The target is the DNA-directed RNA polymerase subunit Rpo4 from Thermoprotei, possibly one domain of it: MKILSVKEIPLPIVKKMLLEAEARGSKLQDLQRRVLEHASIFSKCDDEAANELFDKLGEIGLREITRVQIINICPKRKDELLTLMNFESKGYGEEELETVLRLVREYCKC

The starting design is a 72-residue minibinder: GERFTIFLEGPPDDPNPLFRAVAYDPDDVEGMEEDTRRLLEEILEEYRELGFSEEQLEKMREGAASFTITVN

Here is the predicted structure of the unmutated complex.
Amino acid sequence: MKILSVKEIPLPIVKKMLLEAEARGSKLQDLQRRVLEHASIFSKCDDEAANELFDKLGEIGLREITRVQIINICPKRKDELLTLMNFESKGYGEEELETVLRLVREYCKC
Amino acid sequence: GERFTIFLEGPPDDPNPLFRAVAYDPDDVEGMEEDTRRLLEEILEEYRELGFSEEQLEKMREGAASFTITVN
């Protein structure tokens, strides 16, 4: 097959895509339904906010996997955020971590 | 409409599952199953390079699934 793009996507986007497929008349199979139910329960922000937060976190320099995990988990405290930073090769200072937490709170209702 | 394969990169009961959207040309789907399997192994290798343990990678492989959807 010809692959045009591969993107890591957060739960709000998974939810949006499955809802759009269902709205077009697709009958979701068992796995798709379970994924939609999971994404509906665990999404912490809407799709537009998730996309904006993804871009803002990218401007800080975070890797895509880290951005997706932050959006999915919606950490409220620095210790929670630090558990999601394990894959960053660059050290981030206290001010940068506080900026991430502020952005998460501004864009997602967790 | 655009066509995607959605990869679930781990068990569906994981509270923090990882997903990828793979956009593909709907007119060129020959070998999709084989290419999908190969892409999963490439994704797992990326995670190994990021520091995922072999135990984590095996759980992701065992729980991995994919499905195709069409969106607007």
């Amino acid at each position: 097959m010809k692959i045009l793009s591969v993107k890591e996507i957060p739960l709000p986007i998974v939810k949006k895509m499955l809802l759009e497929a269902e709205a077009r008349g697709s009958k979701l199979q068992d796995l798709q339904r379970r994924v939609l139910e999971h994404a509906s329960i665990f999404s912490k922000c809407d799709d537009e906010a998730a996309n904006e937060l993804f871009d803002k976190l990218g401007e800080i320099g975070l890797r895509e996997i880290t951005r997706v995990q932050i959006i999915n988990i919606c950490p409220k405290r620095k210790d929670e955020l630090l558990t999601l930073m394990n894959f960053e090769s660059k050290g981030y200072g206290e001010e940068e971590l506080e900026t991430v937490l502020r952005l998460v709170r501004e864009y997602c209702k967790c | 409409g655009e066509r995607f394969t959605i990869f679930l990169e781990g068990p569906p009961d994981d509270p923090n599952p990882l997903f990828r959207a793979v956009a593909y040309d709907p007119d060129d789907v020959e070998g999709m199953e084989e290419d999908t399997r190969r892409l999963l192994e490439e994704i797992l290798e990326e995670y190994r390079e990021l520091g995922f343990s072999e135990e984590q990678l095996e759980k992701m492989r065992e729980g991995a699934a994919s499905f195709t959807i069409t969106v607007n």

The site combines the target's N-terminal segment, M1 to I9, with a neighboring helical surface. Binder residues F19 to A23 pair with that segment as a strand, and binder R20 forms a salt bridge with target E8. Binder F4, I6, F19 and F67 cover nonpolar target residues that include V14, M17, L18 and V35. All structures and binding changes described here are computational predictions, not experimental observations. Each step mutates the best design so far and is compared with it.

In step 1, I69→N/N72→E is predicted to leave stability about the same. Binder position 69 gives up its packing on target M17 and A21, while E72 gains a backbone hydrogen bond to target R24. The loss and the gain may offset each other, and the starting design is retained.

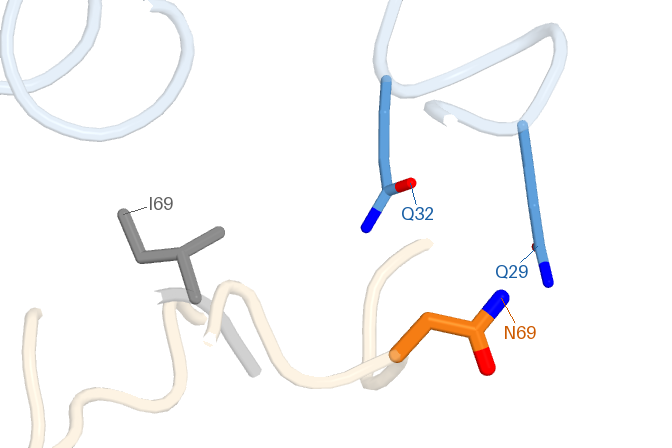
Binder I69→N near target Q29 and Q32, with the old binder laid onto the new pose; close-ups show the old side chain in gray, the new one in orange and target residues in blue. The close-ups each come from a single predicted structure, whose polar contacts are dashed; the description keeps to bonds found in a majority of the models.

R20→K/L50→R, in step 2, is predicted to destabilize the complex strongly. Binder R20 had paired with target E8, and L50 had rested on target R63, I65 and F87. The variant has no reliable pose, so its contacts are unknown. Placing a positive charge beside R63 and two hydrophobic residues is a plausible cost. Both mutations are dropped.

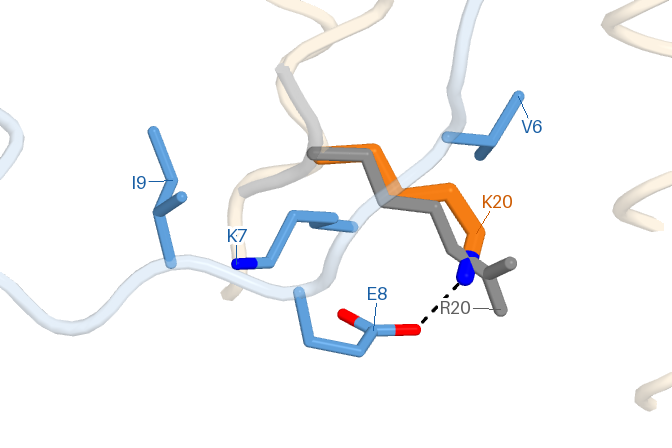
Binder R20→K beside target V6, K7, E8 and I9.

Step 3, P15→R/N72→H, is computed to be neutral. Binder P15 only grazed target H38, whereas R15 reaches F42 and I73. Binder H72 settles against target R24, and N16 gains hydrogen bonds to target Q69 and N72. These added contacts bring no predicted benefit, and the pair is not kept.

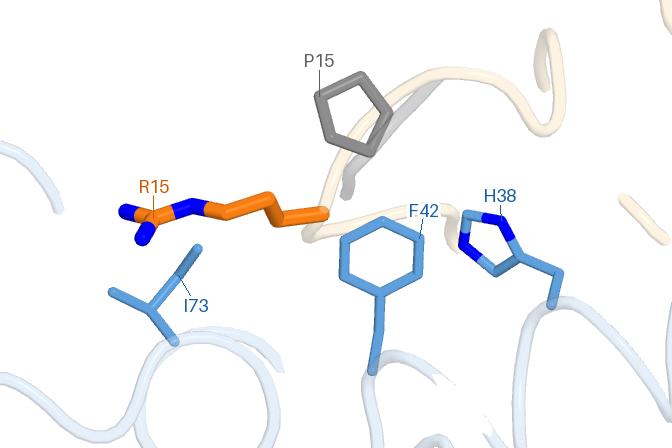
Binder P15→R with target H38, F42 and I73.

For N16→M/A21→Y in step 4, the computed effect is strongly unfavorable. Binder M16 adds target N72 to the existing I73 contact. Y21 keeps its backbone bond to target K7 and its packing on I9, and now reaches M17, which binder V71 leaves. The large ring may crowd this part of the interface, although the methionine could also contribute. The starting design stays.

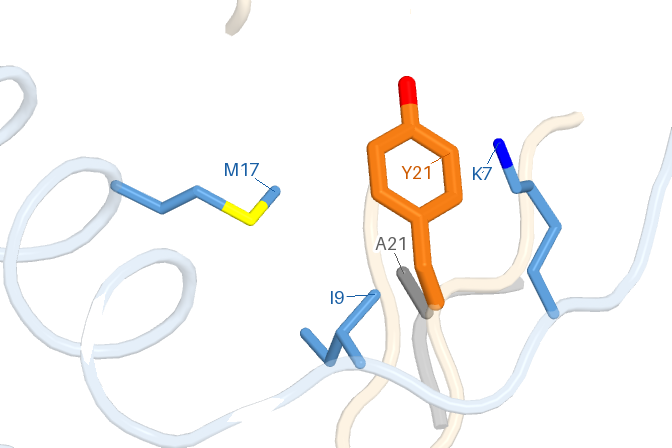
Binder A21→Y with target K7, I9 and M17.

In step 5, D25→Y/V71→W is predicted to destabilize the complex severely. Binder D25 had made a backbone hydrogen bond to target K2, and V71 had lain against target M17. No dependable pose emerges with the two aromatic residues, so the cause cannot be located and neither is retained.

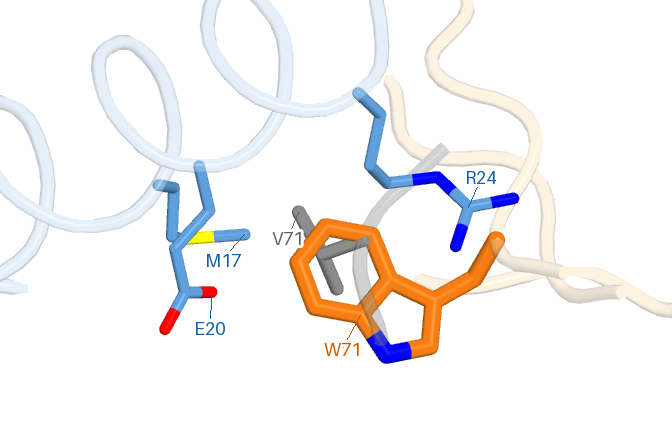
Binder V71→W near target M17, E20 and R24, with the variant laid onto the earlier design's pose.

Step 6 introduces P12→L/I69→E, which is predicted to stabilize the complex. Binder P12 scarcely reached target R34, but L12 lies against R34, V35 and H38. Binder E69 leaves target M17, stays on A21, and forms hydrogen bonds with S26 and Q32. Leucine probably covers more nonpolar surface, while glutamate reaches polar partners that the shorter asparagine of step 1 did not. Their shares cannot be separated, and this variant becomes the best design so far.

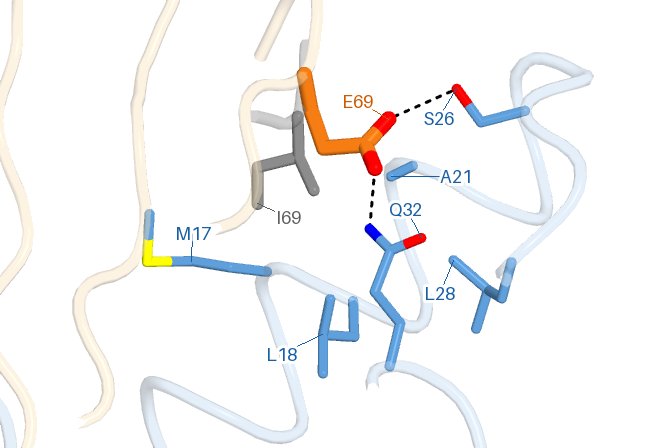
Binder I69→E among target M17, L18, A21, S26, L28 and Q32.

F19→Y/D28→N is computed to be strongly unfavorable in step 7. Binder Y19 keeps the phenylalanine's contacts with target I9, L11, V14 and V35, but its hydroxyl may be costly to bury in such hydrophobic surroundings. Binder N28 retains the backbone pairing with target K2 while losing a further hydrogen bond to it and the packing on M1. The variant is discarded.

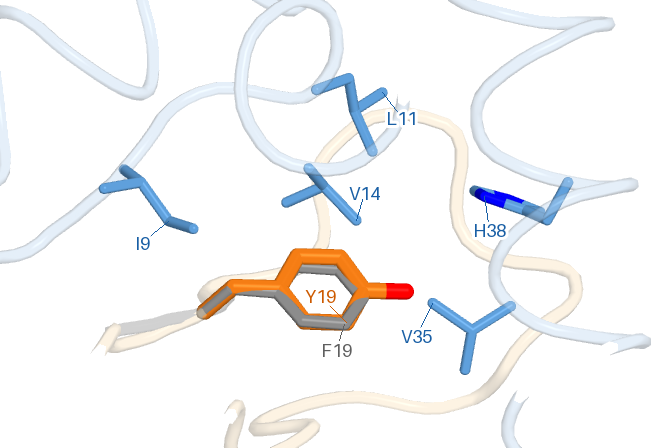
Binder F19→Y among target I9, L11, V14, V35 and H38.

In step 8, L12→N/T36→S is predicted to destabilize the complex substantially. Binder position 12 loses target R34, V35 and H38 and touches L31 instead. Position 36 is only marginally near target M1 as either threonine or serine. The loss of leucine packing is therefore the likelier cause, and the step 6 design stands.

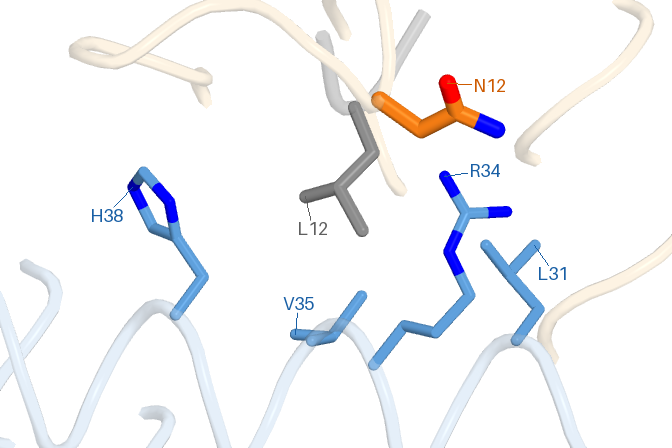
Binder L12→N with target L31, R34, V35 and H38.

A21→V/D28→N, in step 9, has little computed effect. Binder V21 reproduces alanine's backbone bond to target K7 and its packing on I9 and M17, while N28 keeps only its backbone pairing with target K2. Position 21 seems to accept a modest increase in size. The tolerance of D28→N here also points to F19→Y as the main liability in step 7. Neither mutation is carried forward.

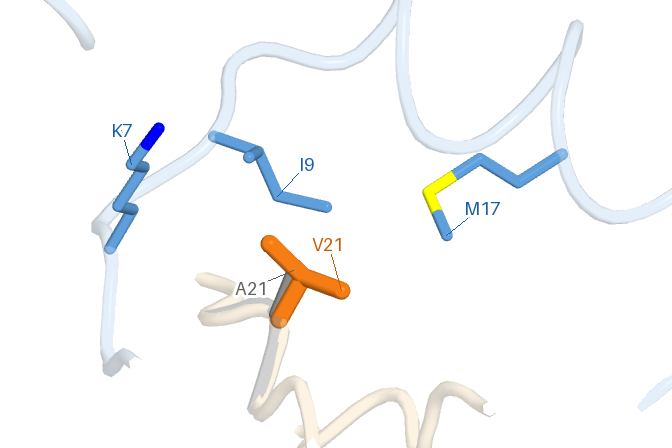
Binder A21→V with target K7, I9 and M17.

Step 10, P17→V/A23→E, is computed to be favorable. Binder V17 sits on target H38, as the proline did. E23 preserves alanine's backbone bonds to target L4 and S5, and adds packing on L4 and a hydrogen bond to S5. The longer side chain may reinforce the strand pairing, though binder F4 and L8 also gain hydrophobic contacts and the valine may contribute. Both mutations enter the best design so far.

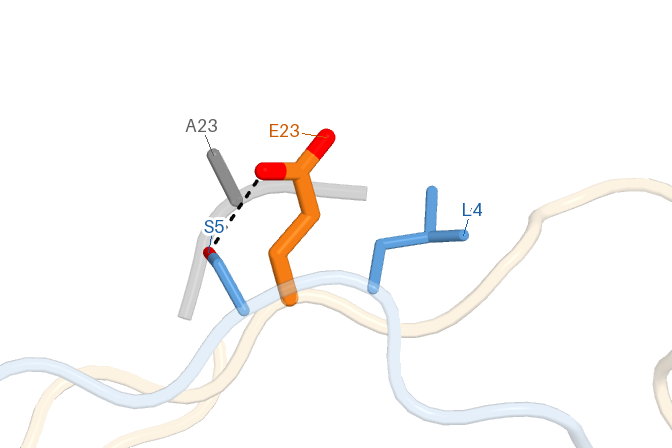
Binder A23→E beside target L4 and S5.

With L12→E/N16→S in step 11, the complex is predicted to be strongly destabilized. Binder E12 loses the leucine's packing on target R34, V35 and H38, along with a backbone hydrogen bond to H38. Position 16 remains at the fringe of target I73. Together with step 8, this suggests that position 12 needs a hydrophobic side chain, even with the basic R34 nearby. The pair is rejected.

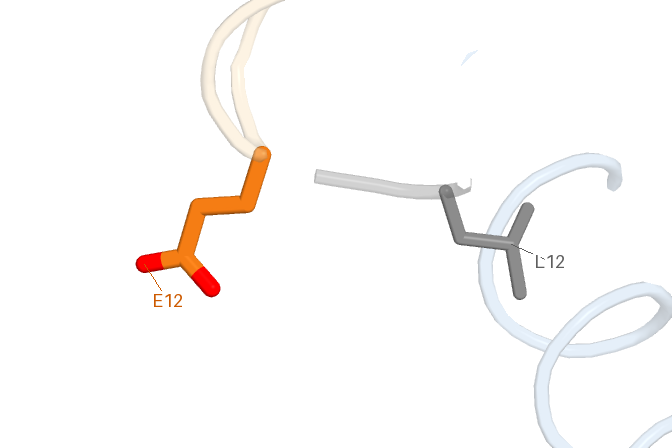
Binder L12→E, with the old binder laid onto the new pose and no target residue close enough to be drawn.

In step 12, R20→K/D25→Q is computed to be highly unfavorable. Binder K20 retains arginine's packing and the salt bridge to target E8. Q25 keeps its backbone bond to target K2 and its contact with L4, but no longer packs on K2. Elsewhere, binder F4 leaves target L18 and A21. Removing a negative charge near the target's lysine may matter, although these changes only partly explain so large a loss. The step 10 design is kept.

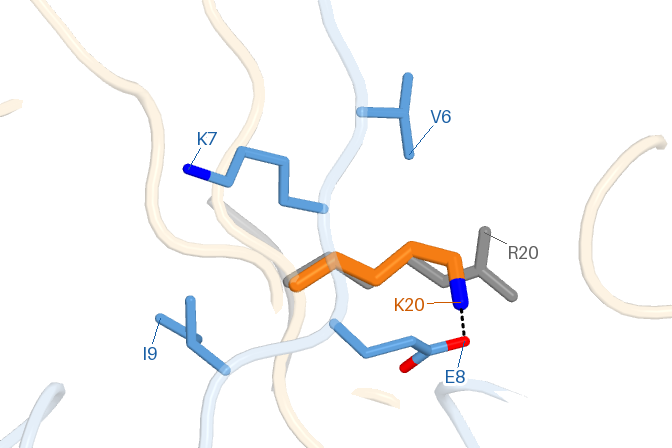
Binder R20→K with target V6, K7, E8 and I9.

D25→R/V71→R, in step 13, is predicted to destabilize the complex. Binder R25 stays on target K2 but loses L4, and R71 gives up valine's packing on target A21 and R24. Each arginine lies near a positive target residue, so repulsion is possible. However, the penalty is smaller than with the neutral glutamine in step 12, so charge at position 25 is unlikely to be the whole explanation. Neither mutation is kept.

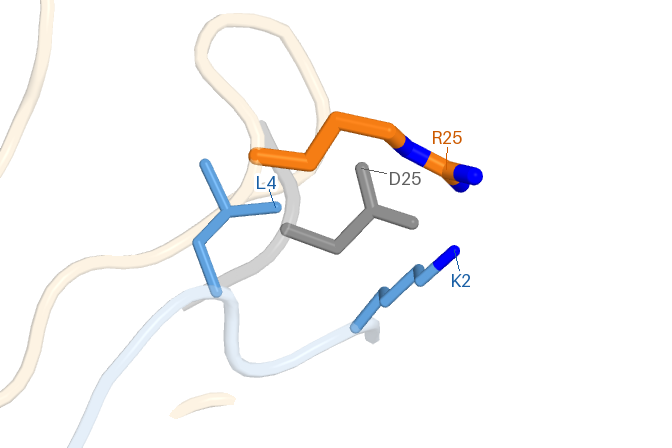
Binder D25→R beside target K2 and L4.

Step 14 makes R3→H/T5→V and is predicted to stabilize the complex. Neither binder position had a steady target contact, and afterward V5 merely brushes target M1. Elsewhere, binder F19 regains target I9 and D28 regains its backbone bond to target K2, while F4 loses some packing. Direct contacts do not explain the gain; valine may help indirectly by supporting the binder's first strand. This variant is now the best design so far.

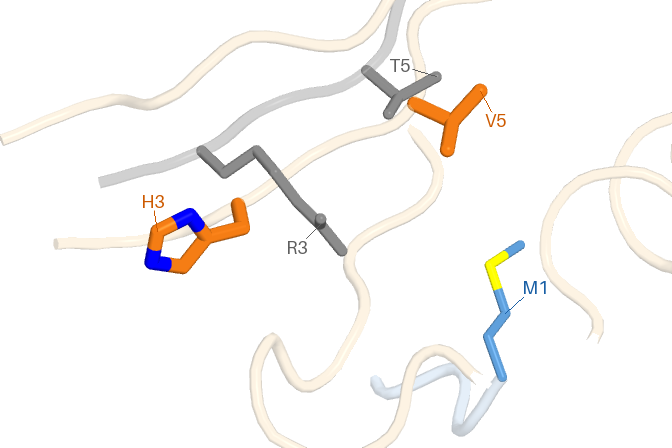
Binder T5→V and R3→H, with target M1.

In step 15, V29→T/L39→M leaves predicted stability essentially unchanged. Binder position 29 remains on the periphery of target M1. M39 keeps leucine's contact with target I3 and extends to M1, suggesting that either hydrophobic residue serves here. The pair is not adopted.

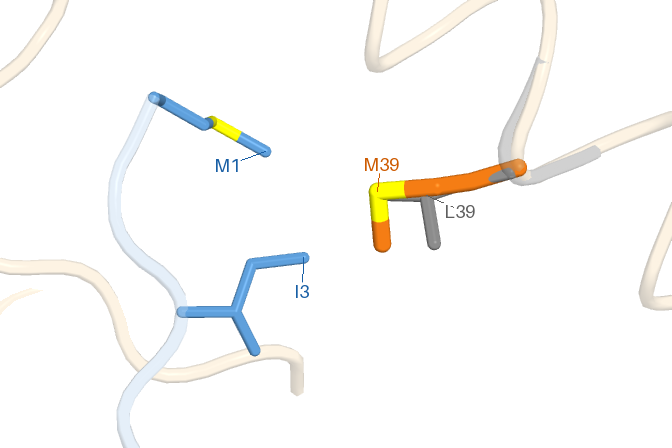
Binder L39→M with target M1 and I3.

D14→E/R20→K is computed to be neutral in step 16. Binder position 14, previously at the edge of target H38, gains a backbone hydrogen bond to it. K20 maintains the packing on target V6 and the salt bridge to E8. Lysine thus appears acceptable, which shifts suspicion to L50→R in step 2 and D25→Q in step 12, although the backgrounds differ. The step 14 design remains.

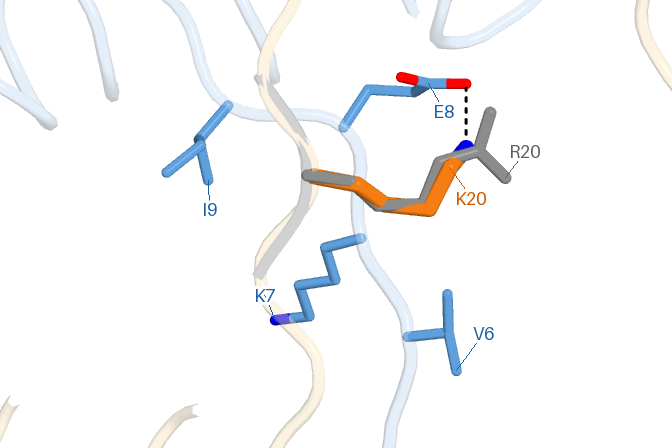
Binder R20→K alongside target V6, K7, E8 and I9.

For P15→L/T68→D in step 17, the prediction is a large destabilization. Binder position 15 moves from target F42 to I73. Position 68, previously barely in reach of target Q32, makes a backbone hydrogen bond to it and touches Q29. Meanwhile, binder F4 and I6 lose target M17, and L8 loses target V35. This shift away from the hydrophobic surface probably outweighs the new contacts, but cannot be assigned to either mutation. Both are dropped.

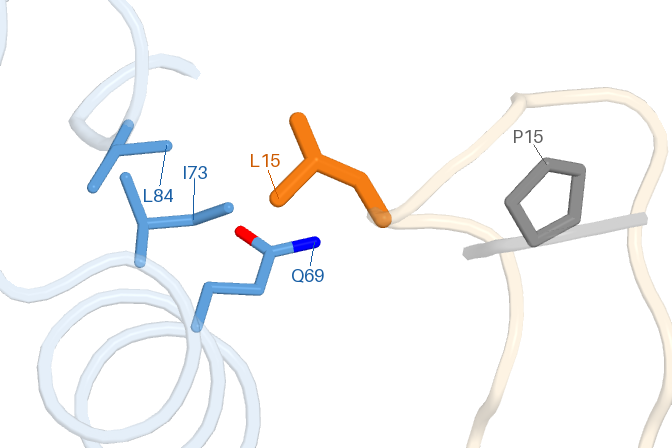
Binder P15→L near target Q69, I73 and L84, with the old binder laid onto the new pose.

The best design overall is that of step 14, carrying R3→H/T5→V/P12→L/P17→V/A23→E/I69→E. Its interface is modelled with confidence, and it is predicted to form a much more stable complex than the starting design: GEHFVIFLEGPLDDPNVLFRAVEYDPDDVEGMEEDTRRLLEEILEEYRELGFSEEQLEKMREGAASFTETVN

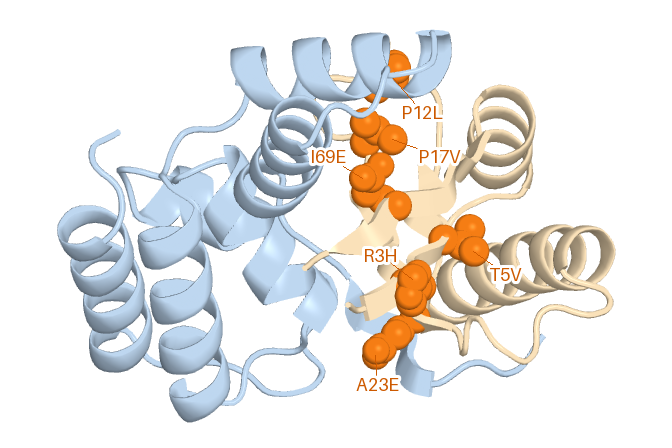
The final complex, with the target in pale blue, the binder in pale orange and side chains that differ from the start as orange spheres.

For this target, the predictions favor a binder that pairs along the N-terminal segment through the backbone of positions 19, 21, 23, 25 and 28, and covers the adjacent helices with hydrophobic side chains. Binder F4, I6 and V71 cover target M17, and F67 lies on target L18, L31 and V35. Position 12 favors leucine against target R34, V35 and H38, and position 19 favors phenylalanine against target I9, L11, V14 and V35. Position 21 suits a small residue such as alanine or valine, and position 50 appears best left hydrophobic beside target F87.

Among the polar positions, the predictions favor arginine or lysine at binder 20 opposite target E8, and aspartate at 25 beside target K2. Glutamates at binder 23 and 69, hydrogen bonded to target S5 and Q32 respectively, belong to favorable pairs, as do V17, H3 and V5. The changes to avoid are polar residues at 12, tyrosine at 19 or 21, arginine at 50, replacement of D25, large residues at 71, and the combination P15→L/T68→D. Because every mutation was tested with a partner, these individual preferences remain inferences.